The binder covers one face of the target, where the helix running through E11, F12, E15 and V16 lies beside the stretch from S58 to Q74, with M3, P7, P20 and H21 at the edges. The face is mixed: greasy at F12, L61, A70 and I71, charged at E11, E15, R63 and E66, and polar at S58, S64 and S67. The target is an addiction module antidote protein of the HigA family, from Pseudomonadota; such proteins are the antitoxin halves of toxin-antitoxin pairs.

Target sequence: MTMHNPPHPGEFIREVYLKPHGITGRALAGKLGVAPSTLNRVLKGTSGISSEMALRLSKTLGRSPESWMAIQDQYELWQARRTIDLDTVEKIEFDTA

The binder is an antibody Fv, a heavy-chain and a light-chain variable domain, with each chain numbered sequentially from its first residue.

Starting design: VH: QVQLVESGGGSVQPGRSLRLSCEASGFSLSKYEMHWVRQPPGKGLEWVSSIVPGNLFIAYADSVKGRFTISRDNARNSLYLQMNSLRLEDTAFYYCAKDLLGHLPSKEESNYWGQGTLVTVSS VL: QSVLTQPPSASGTPGQRVTISCSGSSSNFGDSDVYWYQQLPGTAPKLLIYRNDKRASGVPDRFSGSRSGTSASLAISGLRSEDEADYYCAAEDPSQPLVVVFGTGTKVTVL

A model of the two together, with the target as the first chain:
Amino acid sequence: MTMHNPPHPGEFIREVYLKPHGITGRALAGKLGVAPSTLNRVLKGTSGISSEMALRLSKTLGRSPESWMAIQDQYELWQARRTIDLDTVEKIEFDTA
Amino acid sequence: QVQLVESGGGSVQPGRSLRLSCEASGFSLSKYEMHWVRQPPGKGLEWVSSIVPGNLFIAYADSVKGRFTISRDNARNSLYLQMNSLRLEDTAFYYCAKDLLGHLPSKEESNYWGQGTLVTVSS
Amino acid sequence: QSVLTQPPSASGTPGQRVTISCSGSSSNFGDSDVYWYQQLPGTAPKLLIYRNDKRASGVPDRFSGSRSGTSASLAISGLRSEDEADYYCAAEDPSQPLVVVFGTGTKVTVL
Repeated sequence: MTMHNPPHPGEFIREVYLKPHGITGRALAGKLGVAPSTLNRVLKGTSGISSEMALRLSKTLGRSPESWMAIQDQYELWQARRTIDLDTVEKIEFDTA
Repeated sequence: QVQLVESGGGSVQPGRSLRLSCEASGFSLSKYEMHWVRQPPGKGLEWVSSIVPGNLFIAYADSVKGRFTISRDNARNSLYLQMNSLRLEDTAFYYCAKDLLGHLPSKEESNYWGQGTLVTVSS
Repeated sequence: QSVLTQPPSASGTPGQRVTISCSGSSSNFGDSDVYWYQQLPGTAPKLLIYRNDKRASGVPDRFSGSRSGTSASLAISGLRSEDEADYYCAAEDPSQPLVVVFGTGTKVTVL
């Protein structure tokens, strides 16, 4: 299932966890055990999340690490579909008869 | 203290529309992941839709996608399900639920359900 | 395709232990936590177990949950007549955020 206009993982963190519950980025970085600048790049949307960050987010905020990676994958695929021209990309036939 | 009350169920013919409402009390609905879950009479639970805080992320079961729309009105502390193009298989009790999978990492569980409202689709 | 399979029924006499399995396909749990819901006749479901093995507030300690690999289990020890209900496991689909999958449900009968 592909979501319409899925959020960047940083936006998801800000809107689902930080804003509703009054948690600061600095406080979250402390719980995650990462530098505030590392987290801030994710929150601003200038960096994605790594597998290591997905594991840390899973422990600190919940959800599975796979779910965190899927949020990023959905965002990146949606962005790519809006910008990538596939009209010149061809199918290859795998005919082994 | 926490309460969810569904309304708007009823009997309708196939192809018609209904709008379900769920009024929350004892918490601010805007802060939590909210869900609709349905249960055909005598059958199991089927997840229908989820919405997270803000307007970022909405998901639907494949069986309702394109026909149902989840929404919330934070000023009224209410969740809605607009059900269009209703089919016989949409007949079910519809439950409003808070935080089905308790994704918030807290010592307190935050899951609550309403008592449900019956939707019957029949000719 | 995410399907959580439970036996359709389980039964026991008062005082016995009943276990209910919840099985995914080899790829469908990932590291998703499993939740258990109880539905007494004529009522809305209520949370029993969250995050695999933690009891919700007010749930007696005779209810316990466990997780091993792609399978989860709910155990009811000291079975009582008020435990007669339908039981559902639930988890997030690990490949689709926000998508919830319920198990097929198990009716527990107290003989």

In this starting design, heavy-chain L56 and F57, in CDR-H2, supply much of the greasy contact: L56 lies against P7, E11 and E15, and F57 reaches M3, P6, P7, F12 and I71. Heavy-chain K31 and Y32, in CDR-H1, sit at P20 and H21. Heavy-chain E33 and light-chain E92 both form salt bridges with R63, and light-chain P97 covers A70 and I71. Structures and outcomes here are all computed, not measured, so every statement about binding is a prediction. The starting design serves as the first current lead.

The first variant changes P to H at position 105 of the heavy chain, in CDR-H3. It is predicted to leave binding about the same, and the current lead stays. P105 has no lasting contact with the target. H105 does come within reach of the target's K59, T60, L61 and G62, but only lightly. A polar aromatic ring that merely grazes a surface probably adds little.

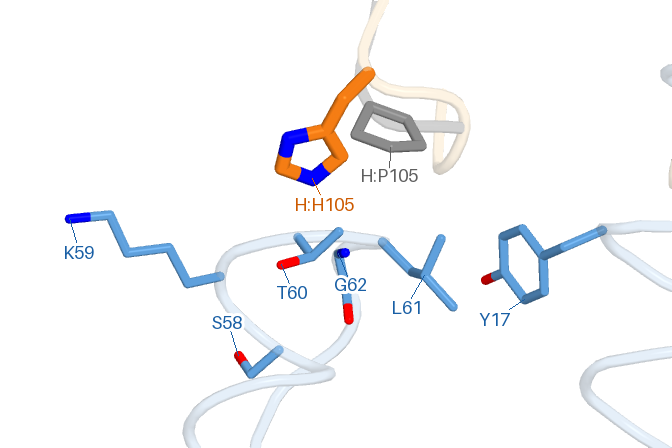
Heavy-chain P105H, with the old side chain in gray, the new one in orange and target residues including K59, T60, L61 and G62 in blue. Only one of the repeated predictions is pictured each time, with dashes for its possible hydrogen bonds; the text follows the consensus of the predictions, so the two can differ.

Next comes K to T at position 31 of the heavy chain, in CDR-H1. This replacement is predicted to impair binding, so the current lead is kept. K31 lies along the target's P20, and its backbone hydrogen-bonds to H21. T31 only skims those two residues, and the hydrogen bond is gone. The shorter side chain probably covers P20 less well.

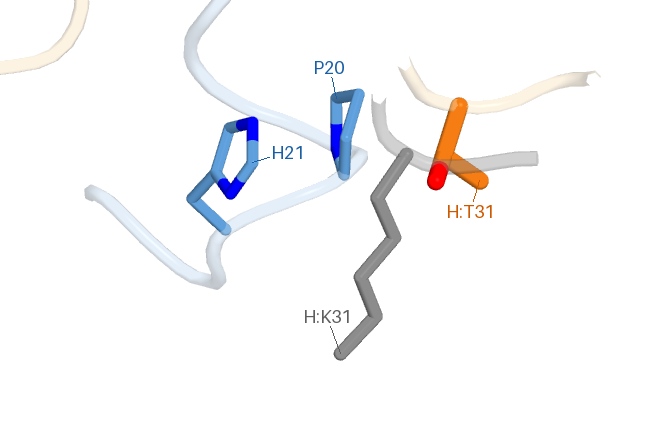
Heavy-chain K31T beside target residues P20 and H21.

A light-chain variant follows: D to Y at position 31, in CDR-L1. In silico it performs about level with the current lead, which does not change. D31 rests on the target's P65 but sits near E66, a residue of the same negative charge. Y31 keeps the P65 contact and removes the like charge, yet no new contact with E66 appears. Relieving the repulsion is apparently not enough by itself.

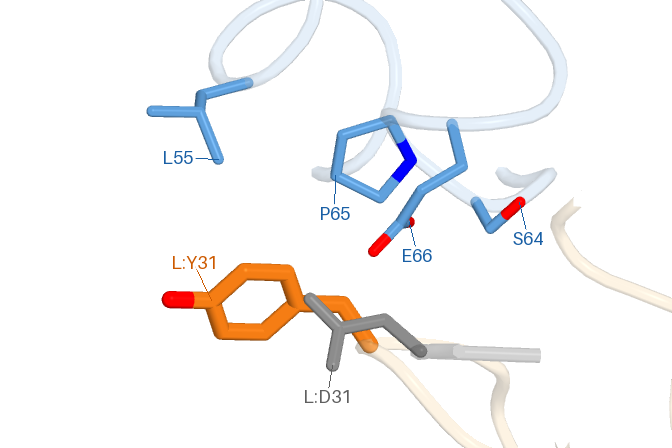
Light-chain D31Y, with target residues L55, S64, P65 and E66.

At the same light-chain position, the replacement is now D to E. It is predicted to be harmless but no help, and the current lead stands. E31 touches the target's P65 and E66 only lightly, where D31 had a firmer hold on P65. The negative charge beside E66 remains, so the longer acid likely solves nothing.

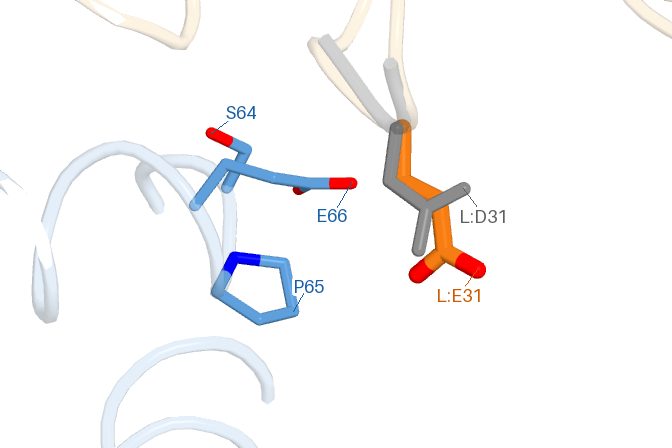
Light-chain D31E near target residues S64, P65 and E66.

Heavy-chain position 31 returns with K to F. The variant is predicted to bind worse, and it is not carried forward. F31 still lies against the target's P20, as an aromatic ring can, but the backbone hydrogen bond to H21 is lost, just as it is with T31. Since F31 keeps the P20 contact and still falls behind, the link to H21 may be the part that matters.

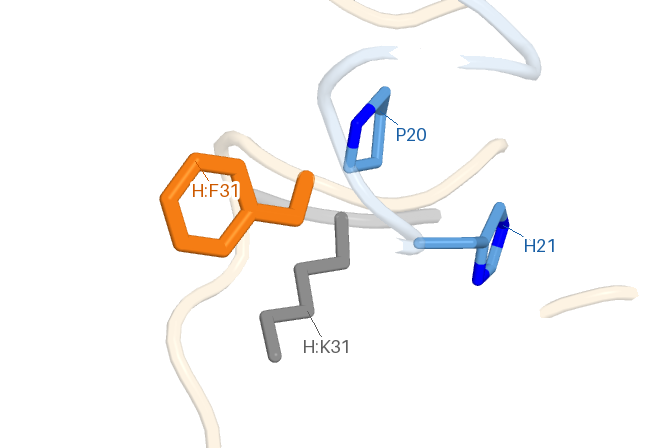
Heavy-chain K31F beside target residues P20 and H21.

Light-chain position 31 is tried again, D to S. This replacement is predicted to improve binding, and the variant becomes the current lead. S31 stays against the target's P65 and gains hydrogen bonds to E66, one of them from its backbone. A small, neutral, polar side chain probably suits the acidic E66 better than another acid does, and unlike Y31 it actually bonds there.

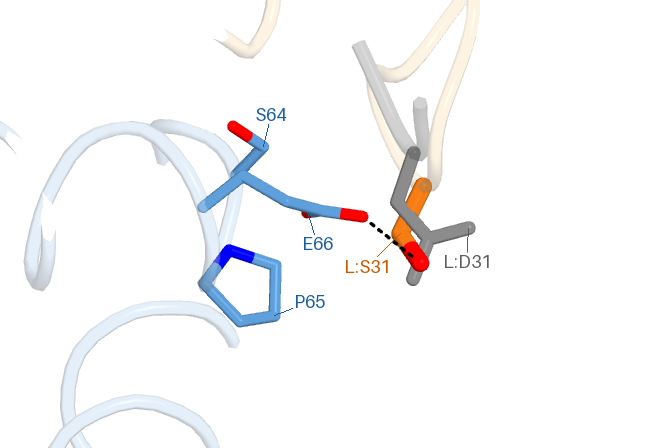
Light-chain D31S, with target residues S64, P65 and E66.

From this new lead, the neighboring light-chain residue changes, S to N at position 32. The variant underperforms in silico, and the current lead is retained. Both S32 and N32 make only slight contact with the target's S64, so the position itself shows little difference. What does change is next door: S31 loses its backbone hydrogen bond to E66. The bulkier side chain may disturb its neighbor, though the contacts offer only this hint.

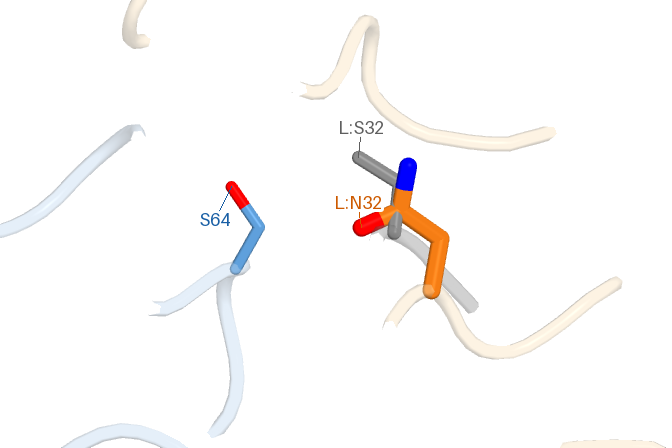
Light-chain S32N beside target residue S64.

The heavy chain's CDR-H2 is next, with L to F at position 56. It is predicted to bind about as well as the current lead, which is left as it is. F56 spreads over the target's P7, E11, F12, E15 and V16, more than L56 reaches. Meanwhile its neighbor F57 lets go of I71 and Q74. The larger greasy side chain seems to gain contact in one place while the loop gives it up in another.

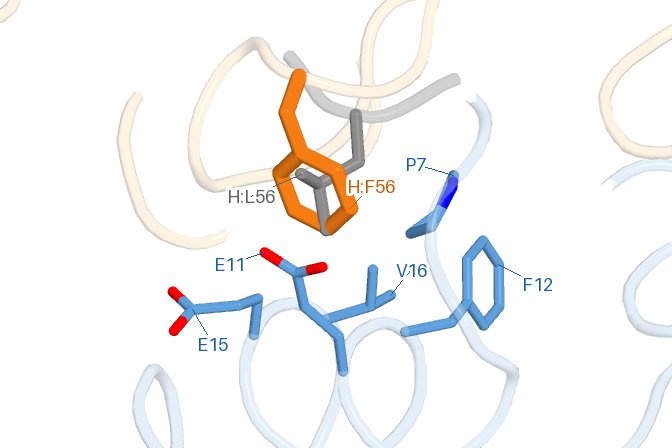
Heavy-chain L56F, with target residues P7, E11, F12, E15 and V16.

In CDR-H3, heavy-chain position 103 goes from H to S. The replacement is predicted to be neutral, and the current lead does not move. H103 in this lead has only a light touch on the target's L61 and G62. S103 is equally light, brushing Y17, L61, G62 and R63. Elsewhere, heavy-chain F57 gains P6 and loses Q74. With so little held at position 103, there is probably little to lose.

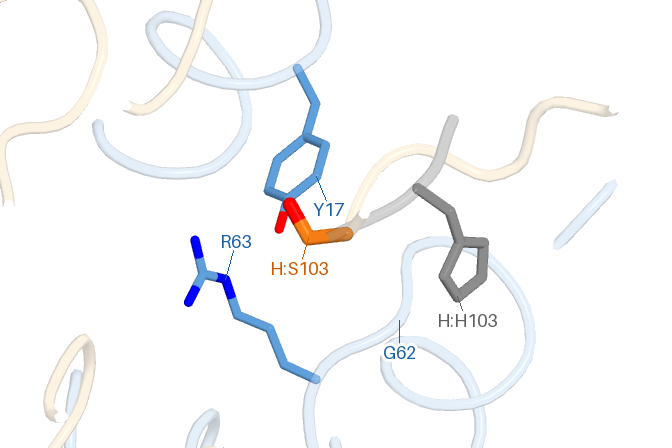
Heavy-chain H103S near target residues Y17, G62 and R63.

The light chain's CDR-L3 now changes, S to G at position 95. The variant outperforms the current lead in silico and takes its place. S95 merely grazes the target's A70, whereas the backbone of G95 hydrogen-bonds to S64 and S67. Other contacts shift too: heavy-chain H103 settles on L61, and light-chain R51 hydrogen-bonds to the backbone of K59, while heavy-chain F57 releases I71, heavy-chain L104 releases H21, and S31 loses its backbone bond to E66. Having no side chain, glycine probably lets the backbone come close to these polar serines.

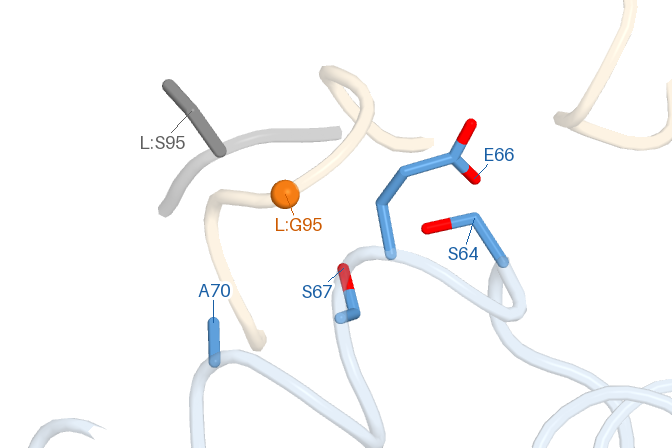
Light-chain S95G, with target residues S64, E66, S67 and A70.

On this lead, heavy-chain position 58, in CDR-H2, goes from I to V. The variant is predicted to bind more weakly, so it is set aside. I58 and V58 both make only slight contact with the target's M3. The one recorded loss is distant, the hydrogen bond from light-chain R51 to the backbone of K59. Valine is slightly smaller than isoleucine, but the contacts do not really explain the result.

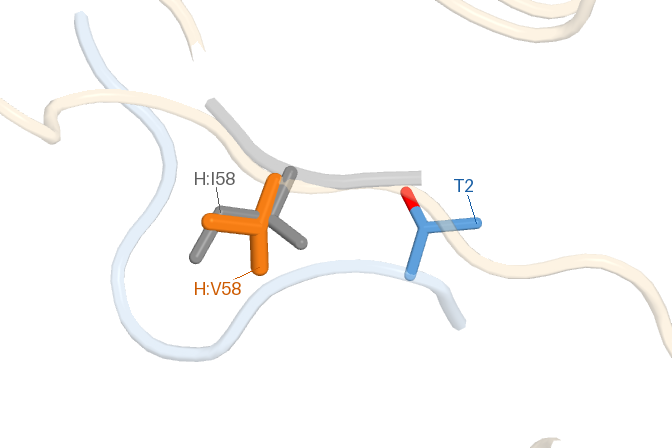
Heavy-chain I58V near target residue T2.

Light-chain position 92, in CDR-L3, is changed from E to D. This is predicted to make no real difference, and the current lead remains. D92 keeps the contact with the target's R63 and the hydrogen bonds to S64 and S67, including one to the backbone of S64. Nearby, P94 gains E66, while G95 loses its backbone bond to S67 and P97 loses its contact there. Both residues are acids, so the charge facing R63 is preserved, which likely explains the tolerance.

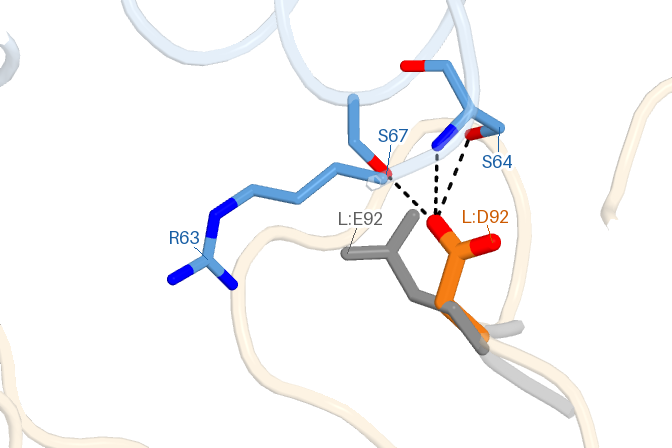
Light-chain E92D, with target residues R63, S64 and S67.

Heavy-chain position 56 is revisited, L to P. The replacement is predicted to be severely harmful, with binding far worse than the current lead, which is kept. L56 lies against the target's P7, E11, F12 and E15; P56 holds on to none of them. Heavy-chain L104 regains H21, but H103 drops L61, light-chain E92 loses its bond to S64, and G95 loses S67. The missing greasy contact at position 56 is the likeliest main cause, since F56, which keeps it, does no harm.

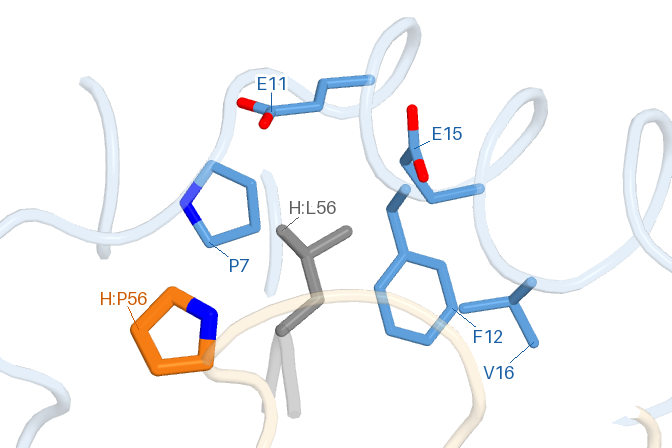
Heavy-chain L56P, with target residues P7, E11, F12, E15 and V16.

Light-chain position 95 is tested again, G to N. The variant is predicted to be harmful, and G95 stays in the current lead. N95 only brushes the target's A70, and the backbone hydrogen bonds to S64 and S67 disappear. Light-chain E92 also loses R63 and the backbone of S64, and heavy-chain H103 loses L61, against gains by heavy-chain F57 at P6 and L104 at H21. Asparagine is polar, but its added bulk probably keeps the backbone from those serines.

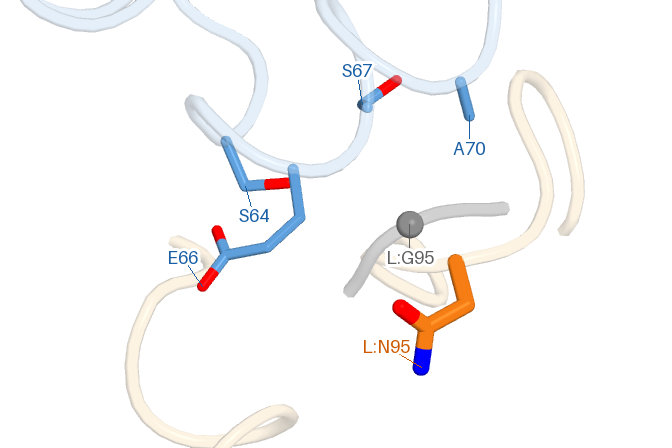
Light-chain G95N, with target residues S64, E66, S67 and A70.

The heavy chain's position 59, in CDR-H2, changes from A to W. It is predicted to impair binding, and the current lead holds. A59 has no lasting contact with the target, and W59 manages only a glancing one with R63. Heavy-chain L104 gains H21, and light-chain P97 and L98 gain E66 and S67. In exchange, H103 loses L61, G95 loses S67 and P97 loses I71. So large a side chain, with so little to hold, probably costs more than it brings.

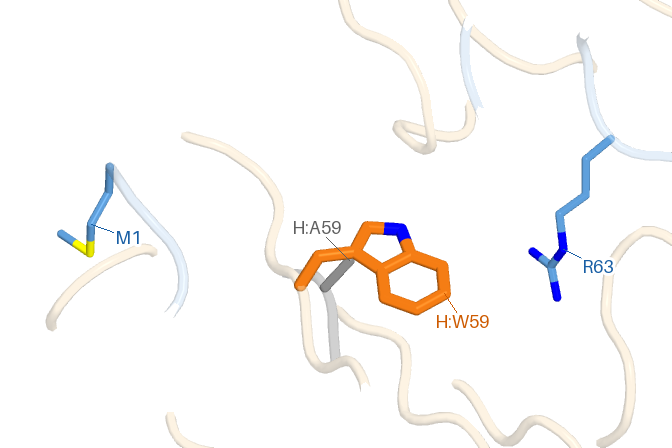
Heavy-chain A59W, with target residues M1 and R63.

The overall best is therefore the current lead, which differs from the starting design by two light-chain replacements, D to S at position 31 and S to G at position 95. Together they are predicted to bind far better than the start.

Final design: VH: QVQLVESGGGSVQPGRSLRLSCEASGFSLSKYEMHWVRQPPGKGLEWVSSIVPGNLFIAYADSVKGRFTISRDNARNSLYLQMNSLRLEDTAFYYCAKDLLGHLPSKEESNYWGQGTLVTVSS VL: QSVLTQPPSASGTPGQRVTISCSGSSSNFGSSDVYWYQQLPGTAPKLLIYRNDKRASGVPDRFSGSRSGTSASLAISGLRSEDEADYYCAAEDPGQPLVVVFGTGTKVTVL

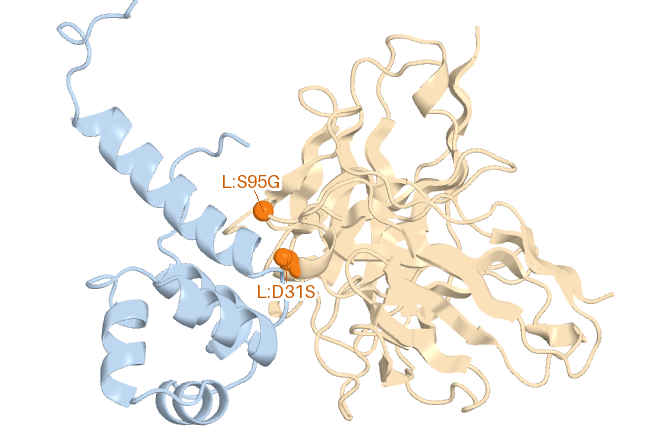
The whole final complex, target in pale blue and binder in pale orange, with the side chains that differ from the start as orange spheres.

What this target wants, as far as the predictions go, is a greasy anchor on its first helix and small, polar partners along S64 to S67. At heavy-chain position 56 they favor a sizeable greasy side chain, L or F, over P7, E11 and E15, and strongly disfavor proline. At heavy-chain position 31 they favor lysine, with its backbone bonded to H21; neither T nor F replaces it. Facing E66, light-chain position 31 does best with serine, while D, E and Y all trail it. Light-chain position 95 favors glycine, whose backbone reaches S64 and S67, over serine or asparagine. Light-chain position 92 accepts either acid opposite R63. Heavy-chain E33 and F57 also make substantial contacts, but no replacement tests them. Heavy-chain positions 103 and 105 appear tolerant of the changes tried. The things to avoid are a bulky W at heavy-chain position 59 and, for reasons the contacts leave unclear, trimming heavy-chain I58 to V or changing light-chain S32 to N.